Reshaping a minibinder against a bacterial ABC transporter ATPase

A phenylalanine on a loop, just past the end of a strand, is the landmark of this site on a bacterial ABC transporter ATPase. Nearby lie the target's N-terminal segment and a helix bearing both hydrophobic and acidic side chains. All structures here are computed, and every effect on binding is a judgment drawn from a model's rating of the interface, with nothing measured.

Target sequence: MNIDYQEHLPADFNNDSRVWIYQCNRLFTIHEALQIEDILKTFVASWHSHGTPVTGYANLFFGQFIVLIADETRSGVSGCSTDSSVRMIKDIEQMFNVLLFDRLLLGFLVKERVQMVPMAQLKYAIENNFIEPSALYFNNTVLTLEQLRGKWLMPLKESWVAKDHRFSSLFEKSEVN

Starting 64-residue binder: MMTEEQIEYLKRFTDGGYDLRYETSTEARKFIKFVREEVGDKNLGEKEFEKLFNKLLKERLESR

The predicted pose of the binder on its target:
């Protein structure tokens, strides 16, 4: 199966386009995903910042990540407002009884499924081989479309996690010549 | 909008693996529409539907 998410990103947006990723604490059902698609399409069609239409994109990736992108160079608006997009995300939380702002859950791609591991349990998970250092990790810290294309779904050992002082020693033995 | 019967068929597959077969909700909608069109008026049992669904999914992935 091809999991190349890059083909679903807007090809004509500037690489400096702003990106927001909202990771859901659970997988949406197909029915919920179709409802979310309608909500996102409607939002983008009417998206404005400071009274100016936003050149925007929104989609639900892997049934679990709401990704918003704004190309500020086309709209002529700098510092795109998040007020309306945050309201829309909060409406989705209430509609589906989910959490979309929890930054303490780390997402991994394991056997074609998204698995969530609380950050507090990551050391235990790696030490007990529940998560391999080479596991594909959803790096939601990306801020631009360029970063989203290249650094969103990546090996955990190549991410900021492997450089973080809390975890770096767990990756020192994974080096191979 | 999907019918109640179509929703019930798909509910069984969301438990089994939606998360990676539809990279986006936009693609999920396109594939579900295609499955509905292929099923048409056929009176498929569970095994026949599963075989058709998996065949259509495989063909979609190979056409990429």
């Amino acid at each position: 199966m091809n999991i190349d998410y890059q083909e679903h990103l807007p090809a004509d947006f500037n690489n400096d386009s702003r990106v927001w990723i909202y990771q859901c604490n659970r997988l949406f059902t197909i029915h919920e995903a179709l409802q979310i698609e309608d909500i996102l399409k409607t939002f983008v069609a009417s998206w404005h910042s400071h009274g100016t239409p936003v050149t925007g994109y929104a989609n639900l990736f892997f049934g679990q990540f709401i990704v918003l992108i704004a190309d500020e160079t086309r709209s002529g608006v700098s510092g795109c407002s998040t007020d309306s997009s945050v309201r829309m995300i909060k409406d989705i939380e209430q509609m589906f009884n989910v959490l979309l702002f929890d930054r303490l859950l780390l997402g991994f791609l394991v056997k074609e499924r998204v698995q969530m591991v609380p950050m507090a349990q990551l050391k235990y998970a790696i030490e007990n081989n529940f998560i391999e250092p080479s596991a594909l990790y959803f790096n939601n810290t990306v801020l631009t479309l360029e970063q989203l294309r290249g650094k969103w779904l990546m090996p955990l050992k190549e991410s900021w996690v492997a450089k973080d002082h809390r975890f770096s020693s767990l990756f020192e033995k994974s080096e191979v010549n | 909008m999907m019918t109640e019967e179509q929703i019930e068929y798909l509910k069984r597959f969301t438990d089994g693996g939606y998360d990676l077969r539809y990279e986006t909700s936009t693609e999920a909608r396109k594939f579900i529409k295609f499955v509905r069109e292929e099923v048409g008026d056929k009176n498929l049992g569970e095994k026949e539907f599963e075989k058709l669904f998996n065949k259509l999914l495989k063909e979609r992935l190979e056409s990429r």

The landmark is target F62. The starting design, our first reference, forms backbone hydrogen bonds from its E23 and S25 to target F62 and L60. Binder T14 and Y18 rest near target I30 and A33, while binder R29 makes salt bridges with target E37 and D38.

The first candidate combines the binder loop swaps D19->T, L20->F and Y22->H, and it scores below the reference. L20 had rested against target F62, E112 and R113, while the other two only grazed the surface. The model cannot place the variant reliably, so the cause stays open.

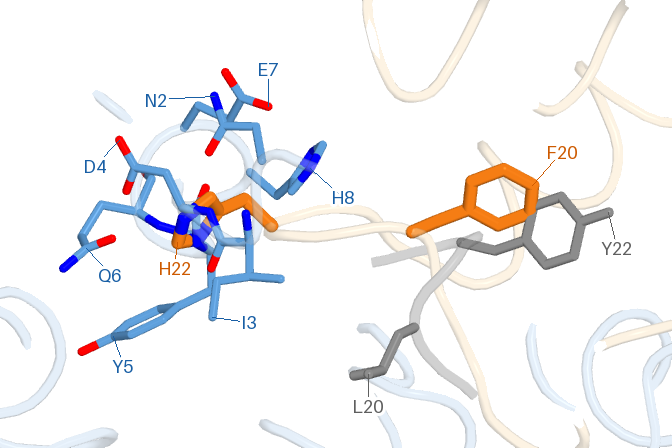
Y22->H and L20->F overlaid on the earlier pose near target N2 to H8, with old side chains gray, new ones orange and target residues blue. Only one of the repeated predictions is pictured each time, with dashes for its possible hydrogen bonds; the discussion ignores those that don't recur across predictions.

Swapping D19->Q, R21->Y and L61->W is predicted to be harmless but no help. In the loop, Q19 reaches target L27 and Y21 brushes F62 and E112, while W61 on the third helix meets target E112. Extra contact evidently need not improve an interface, and the reference stays.

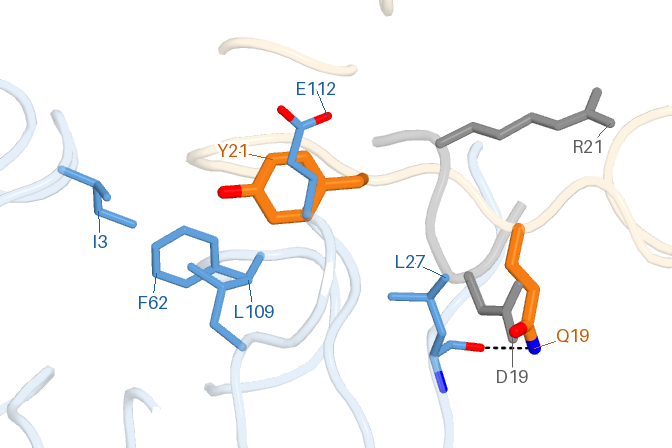
R21->Y and D19->Q near target L27, F62 and E112, with the old binder laid onto the new pose.

Together, Y22->F, E23->K and S25->A are predicted to boost binding greatly. F22 stays peripheral. K23 keeps the backbone bond to target F62 and adds a hydrogen bond to the backbone of N2 and contact with I3. A25, on the second helix, gives up serine's bonds to target N59 but stays against A33, E37 and L60. Binder T14 also gains backbone bonds to target I30 and H31. Lysine may suit the acidic N-terminal segment better than glutamate, though no swap can be credited alone. All three enter the new reference.

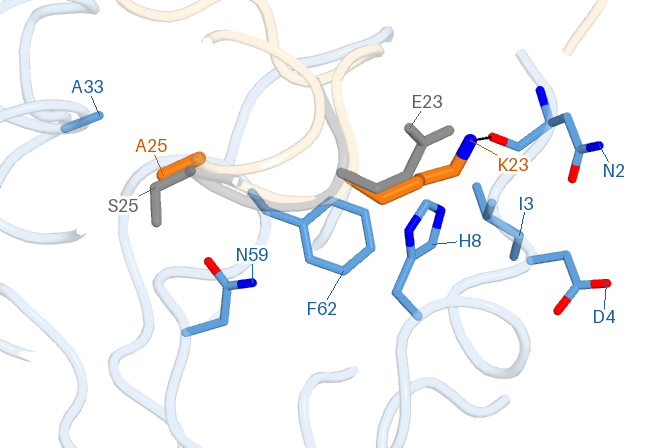
S25->A and E23->K among target N2, I3, H8, A33, N59 and F62.

The candidate with D19->N, K23->I and T26->S scores far below this reference. N19 gains contact with target L27 and F62, but I23 cannot supply lysine's hydrogen bond to target N2, and S26 holds target E37 while losing N59. Binder T14 loses its backbone bonds too. The polar losses may outweigh the new packing.

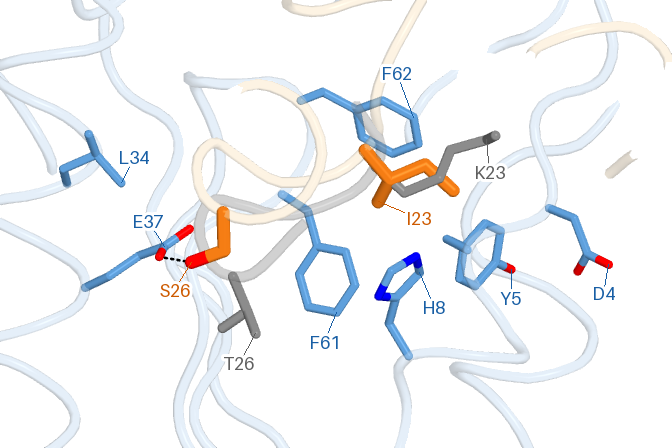
K23->I and T26->S beside target D4, Y5, H8, E37 and F62.

G17->L, T24->V and R64->Y are predicted to diminish binding sharply, and no dependable pose emerges. T24 had nestled against target H8, N59 and F61, G17 only skimmed the target, and R64 had no lasting contact. Losing threonine's hydroxyl or glycine's flexibility could disturb the loop, but the effects cannot be separated.

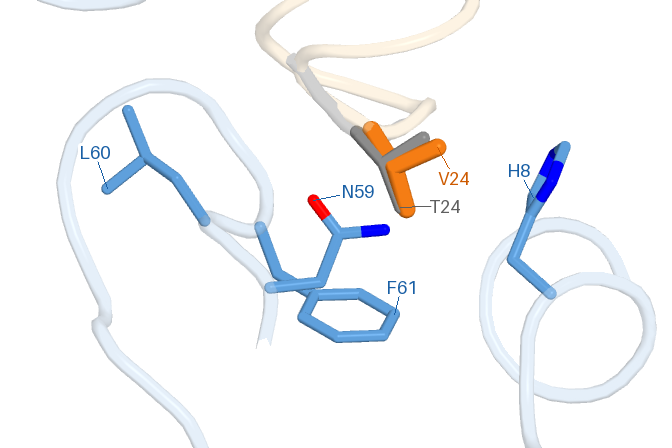
T24->V next to target H8, N59, L60 and F61.

On its own, K11->F in the first helix is predicted to be very harmful. K11 has no stable partner on the target, and the variant's placement is uncertain, so contacts do not explain the result.

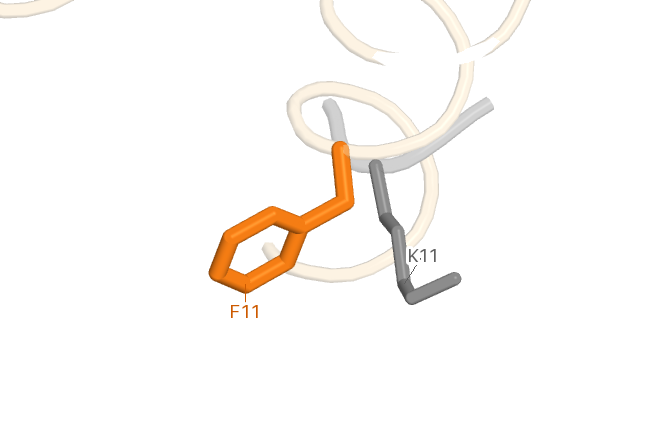
K11->F overlaid on the earlier pose, with no target residue close enough to draw.

With G16->F, Y18->L and T24->H, the binder scores far below the reference and finds no convincing position. Y18 had spread across target L27, I30, A33, F62 and G63. Leucine may cover that patch poorly, although added bulk at binder position 16 or 24 could equally be responsible.

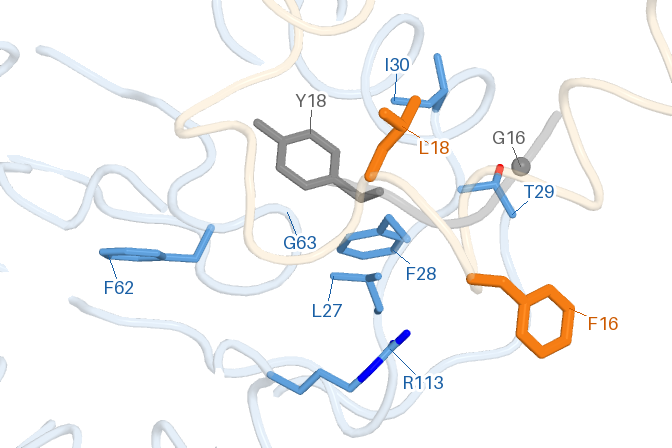
Y18->L and G16->F near target L27, F28, T29, I30, F62 and G63.

A large drop in binding is predicted for T24->V, A25->Q and R64->M. A25 had sat against target A33, E37 and L60, where glutamine may not fit. With no trustworthy pose, and with T24->V present again, that reading is tentative.

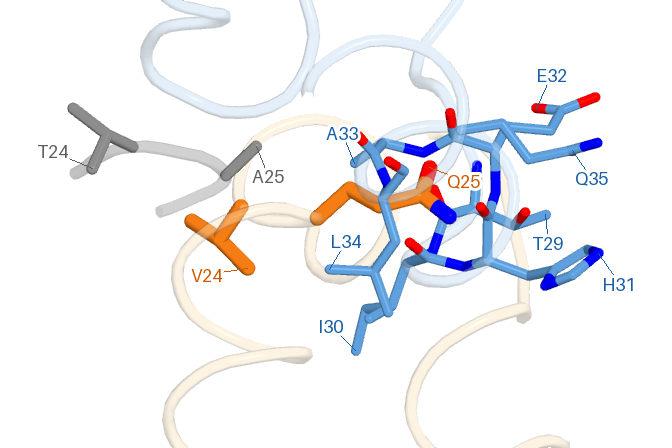
A25->Q and T24->V overlaid on the earlier pose, with target T29 to Q35.

The single swap A25->Y scores far below the reference. The model cannot settle on a pose, but here the loss belongs to one position. Alanine lies between the target's helix and strand while bonding to the L60 backbone, and an aromatic ring probably prevents so close an approach.

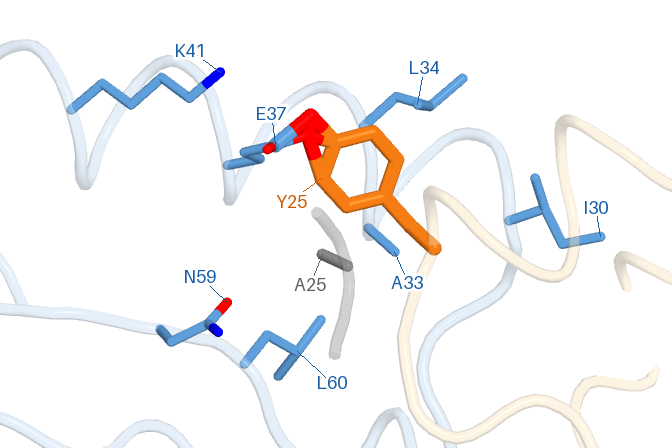
A25->Y amid target A33, L34, E37, N59 and L60.

The helix swaps F13->W, A28->E and R29->H are predicted to be strongly harmful, leaving the binder's position unresolved. F13 had touched target I30, and R29 had paired with target E37 and D38. Removing a positive charge and adding a negative one near these acids is plausibly unfavorable, and the larger ring may contribute.

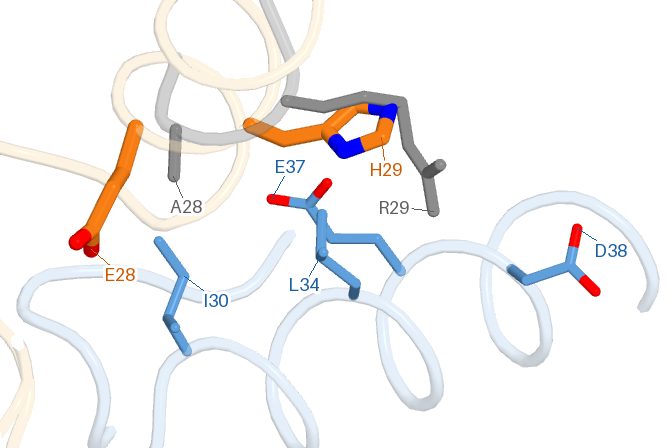
R29->H and A28->E facing target I30, L34, E37 and D38.

K23->Y alone is predicted to diminish binding. Tyrosine retains the backbone bond to target F62 and lies against I3, D4 and H8, but the hydrogen bond to target N2 disappears, as does the contact of binder L20 with target R113. A flexible, positive side chain seems to suit this spot better than a ring.

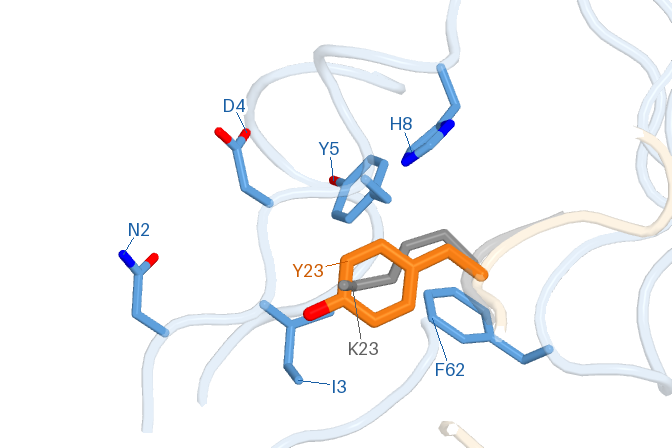
K23->Y beside target N2, I3, D4, H8 and F62.

Combining F22->W, K23->S and R29->H gives a candidate that scores far below the reference. W22 remains marginal, and S23 bonds to target H8 in place of N2. H29 hydrogen-bonds to target E37, but arginine's salt bridges vanish, along with the backbone bonds of binder T14. A new salt bridge from binder R64 to target E7 apparently cannot compensate.

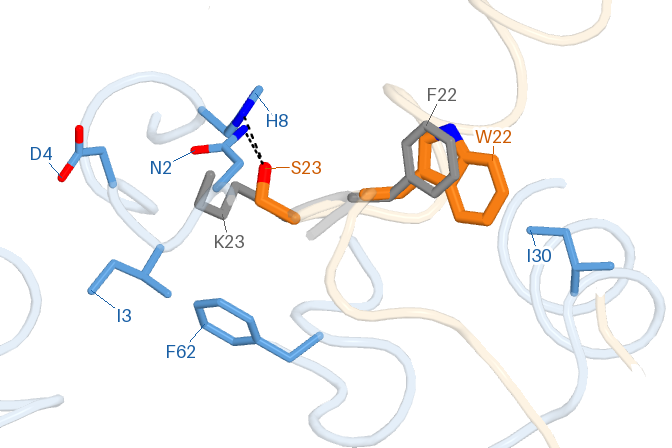
K23->S and F22->W near target N2, H8, I30 and F62.

Binding is predicted to diminish steeply with R21->Q, K23->T and R29->A. Q21 stays at the fringe and T23 still bonds to target N2 and F62, but A29 keeps only its contact with target L34, and the binder shifts. This again suggests that arginine's salt bridges matter, though other swaps accompany their loss.

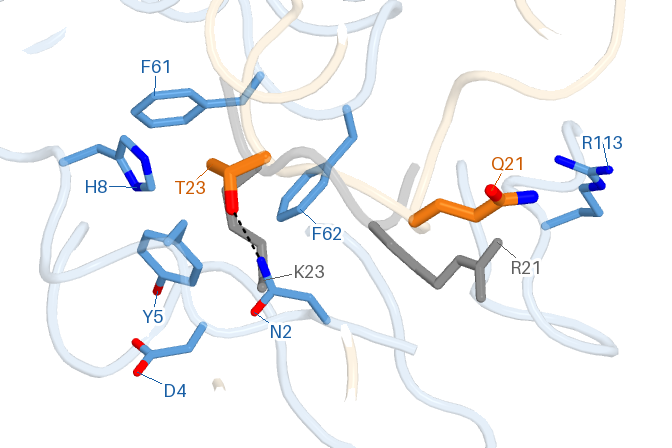
K23->T and R21->Q with target N2, Y5, H8, F61, F62 and R113.

At the binder's C-terminus, R64->I is predicted to be helpful. Arginine had no persistent contact, whereas the I64 backbone hydrogen-bonds to target N2, and binder K23 now also leans on N2. Since the bond comes from the main chain, isoleucine may act indirectly by repositioning the tail. This candidate becomes the reference.

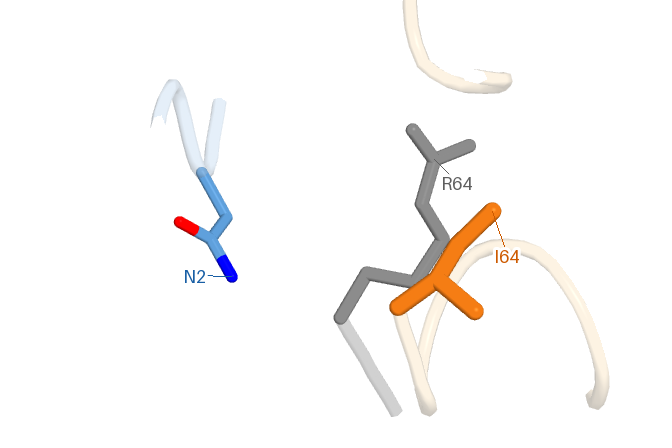
R64->I next to target N2.

The set Y18->F, L20->P and R60->Y scores above the updated reference and is kept. F18 preserves tyrosine's contacts, including a backbone bond to target F28, so the hydroxyl looks dispensable. P20 touches target F62 but releases L27 and R113, and Y60 makes no lasting contact. Binder K23 gains a bond to the backbone of target D4 and eases off N2. Proline may stiffen the loop in a useful shape, but its share is not isolated.

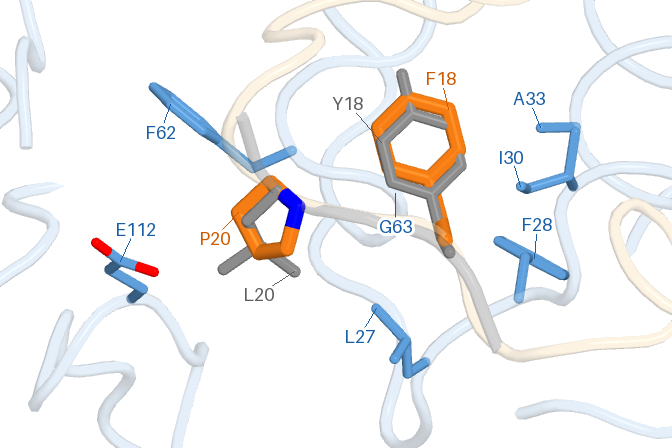
Y18->F and L20->P against target L27, F28, I30, A33, F62 and G63.

This is the best design overall, scoring far above the start with a confidently modelled interface. It carries Y18->F, L20->P, Y22->F, E23->K, S25->A, R60->Y and R64->I.

Final sequence: MMTEEQIEYLKRFTDGGFDPRFKTATEARKFIKFVREEVGDKNLGEKEFEKLFNKLLKEYLESI

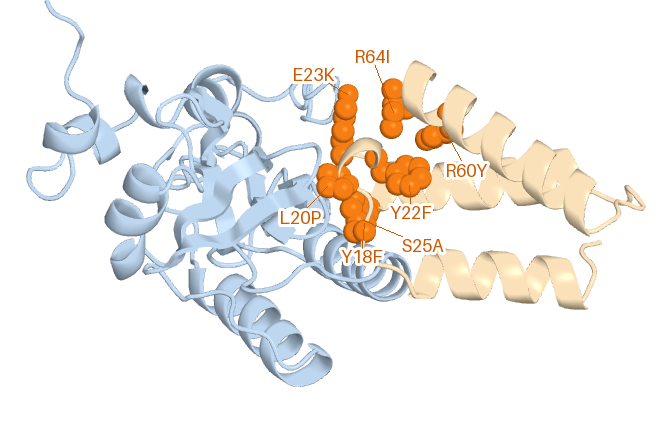
The whole final complex, with the target pale blue, the binder pale orange and side chains that differ from the start as orange spheres.

The predictions favor a binder whose backbone lies close along this target, with positions 14, 16, 18, 23 and 25 bonding to the main chain of target H31, I30, F28, F62 and L60. On that frame they favor an aromatic ring at 18 over the patch around target L27, I30 and F62, lysine at 23 toward the target's N-terminal segment, and a small residue such as alanine at 25. The best designs also keep threonines at 24 and 26 beside target N59 and arginine at 29 against target E37 and D38, although these were only changed alongside other swaps. Isoleucine is preferred to arginine at 64, and proline fits at 20.

The predictions argue most directly against tyrosine at binder positions 23 and 25 and phenylalanine at 11. More tentatively, they discourage enlarging the loop glycines or removing positive charge opposite the target's acidic helix. Extra packing is seldom expected to pay when it comes at the cost of the backbone bonds or salt bridges.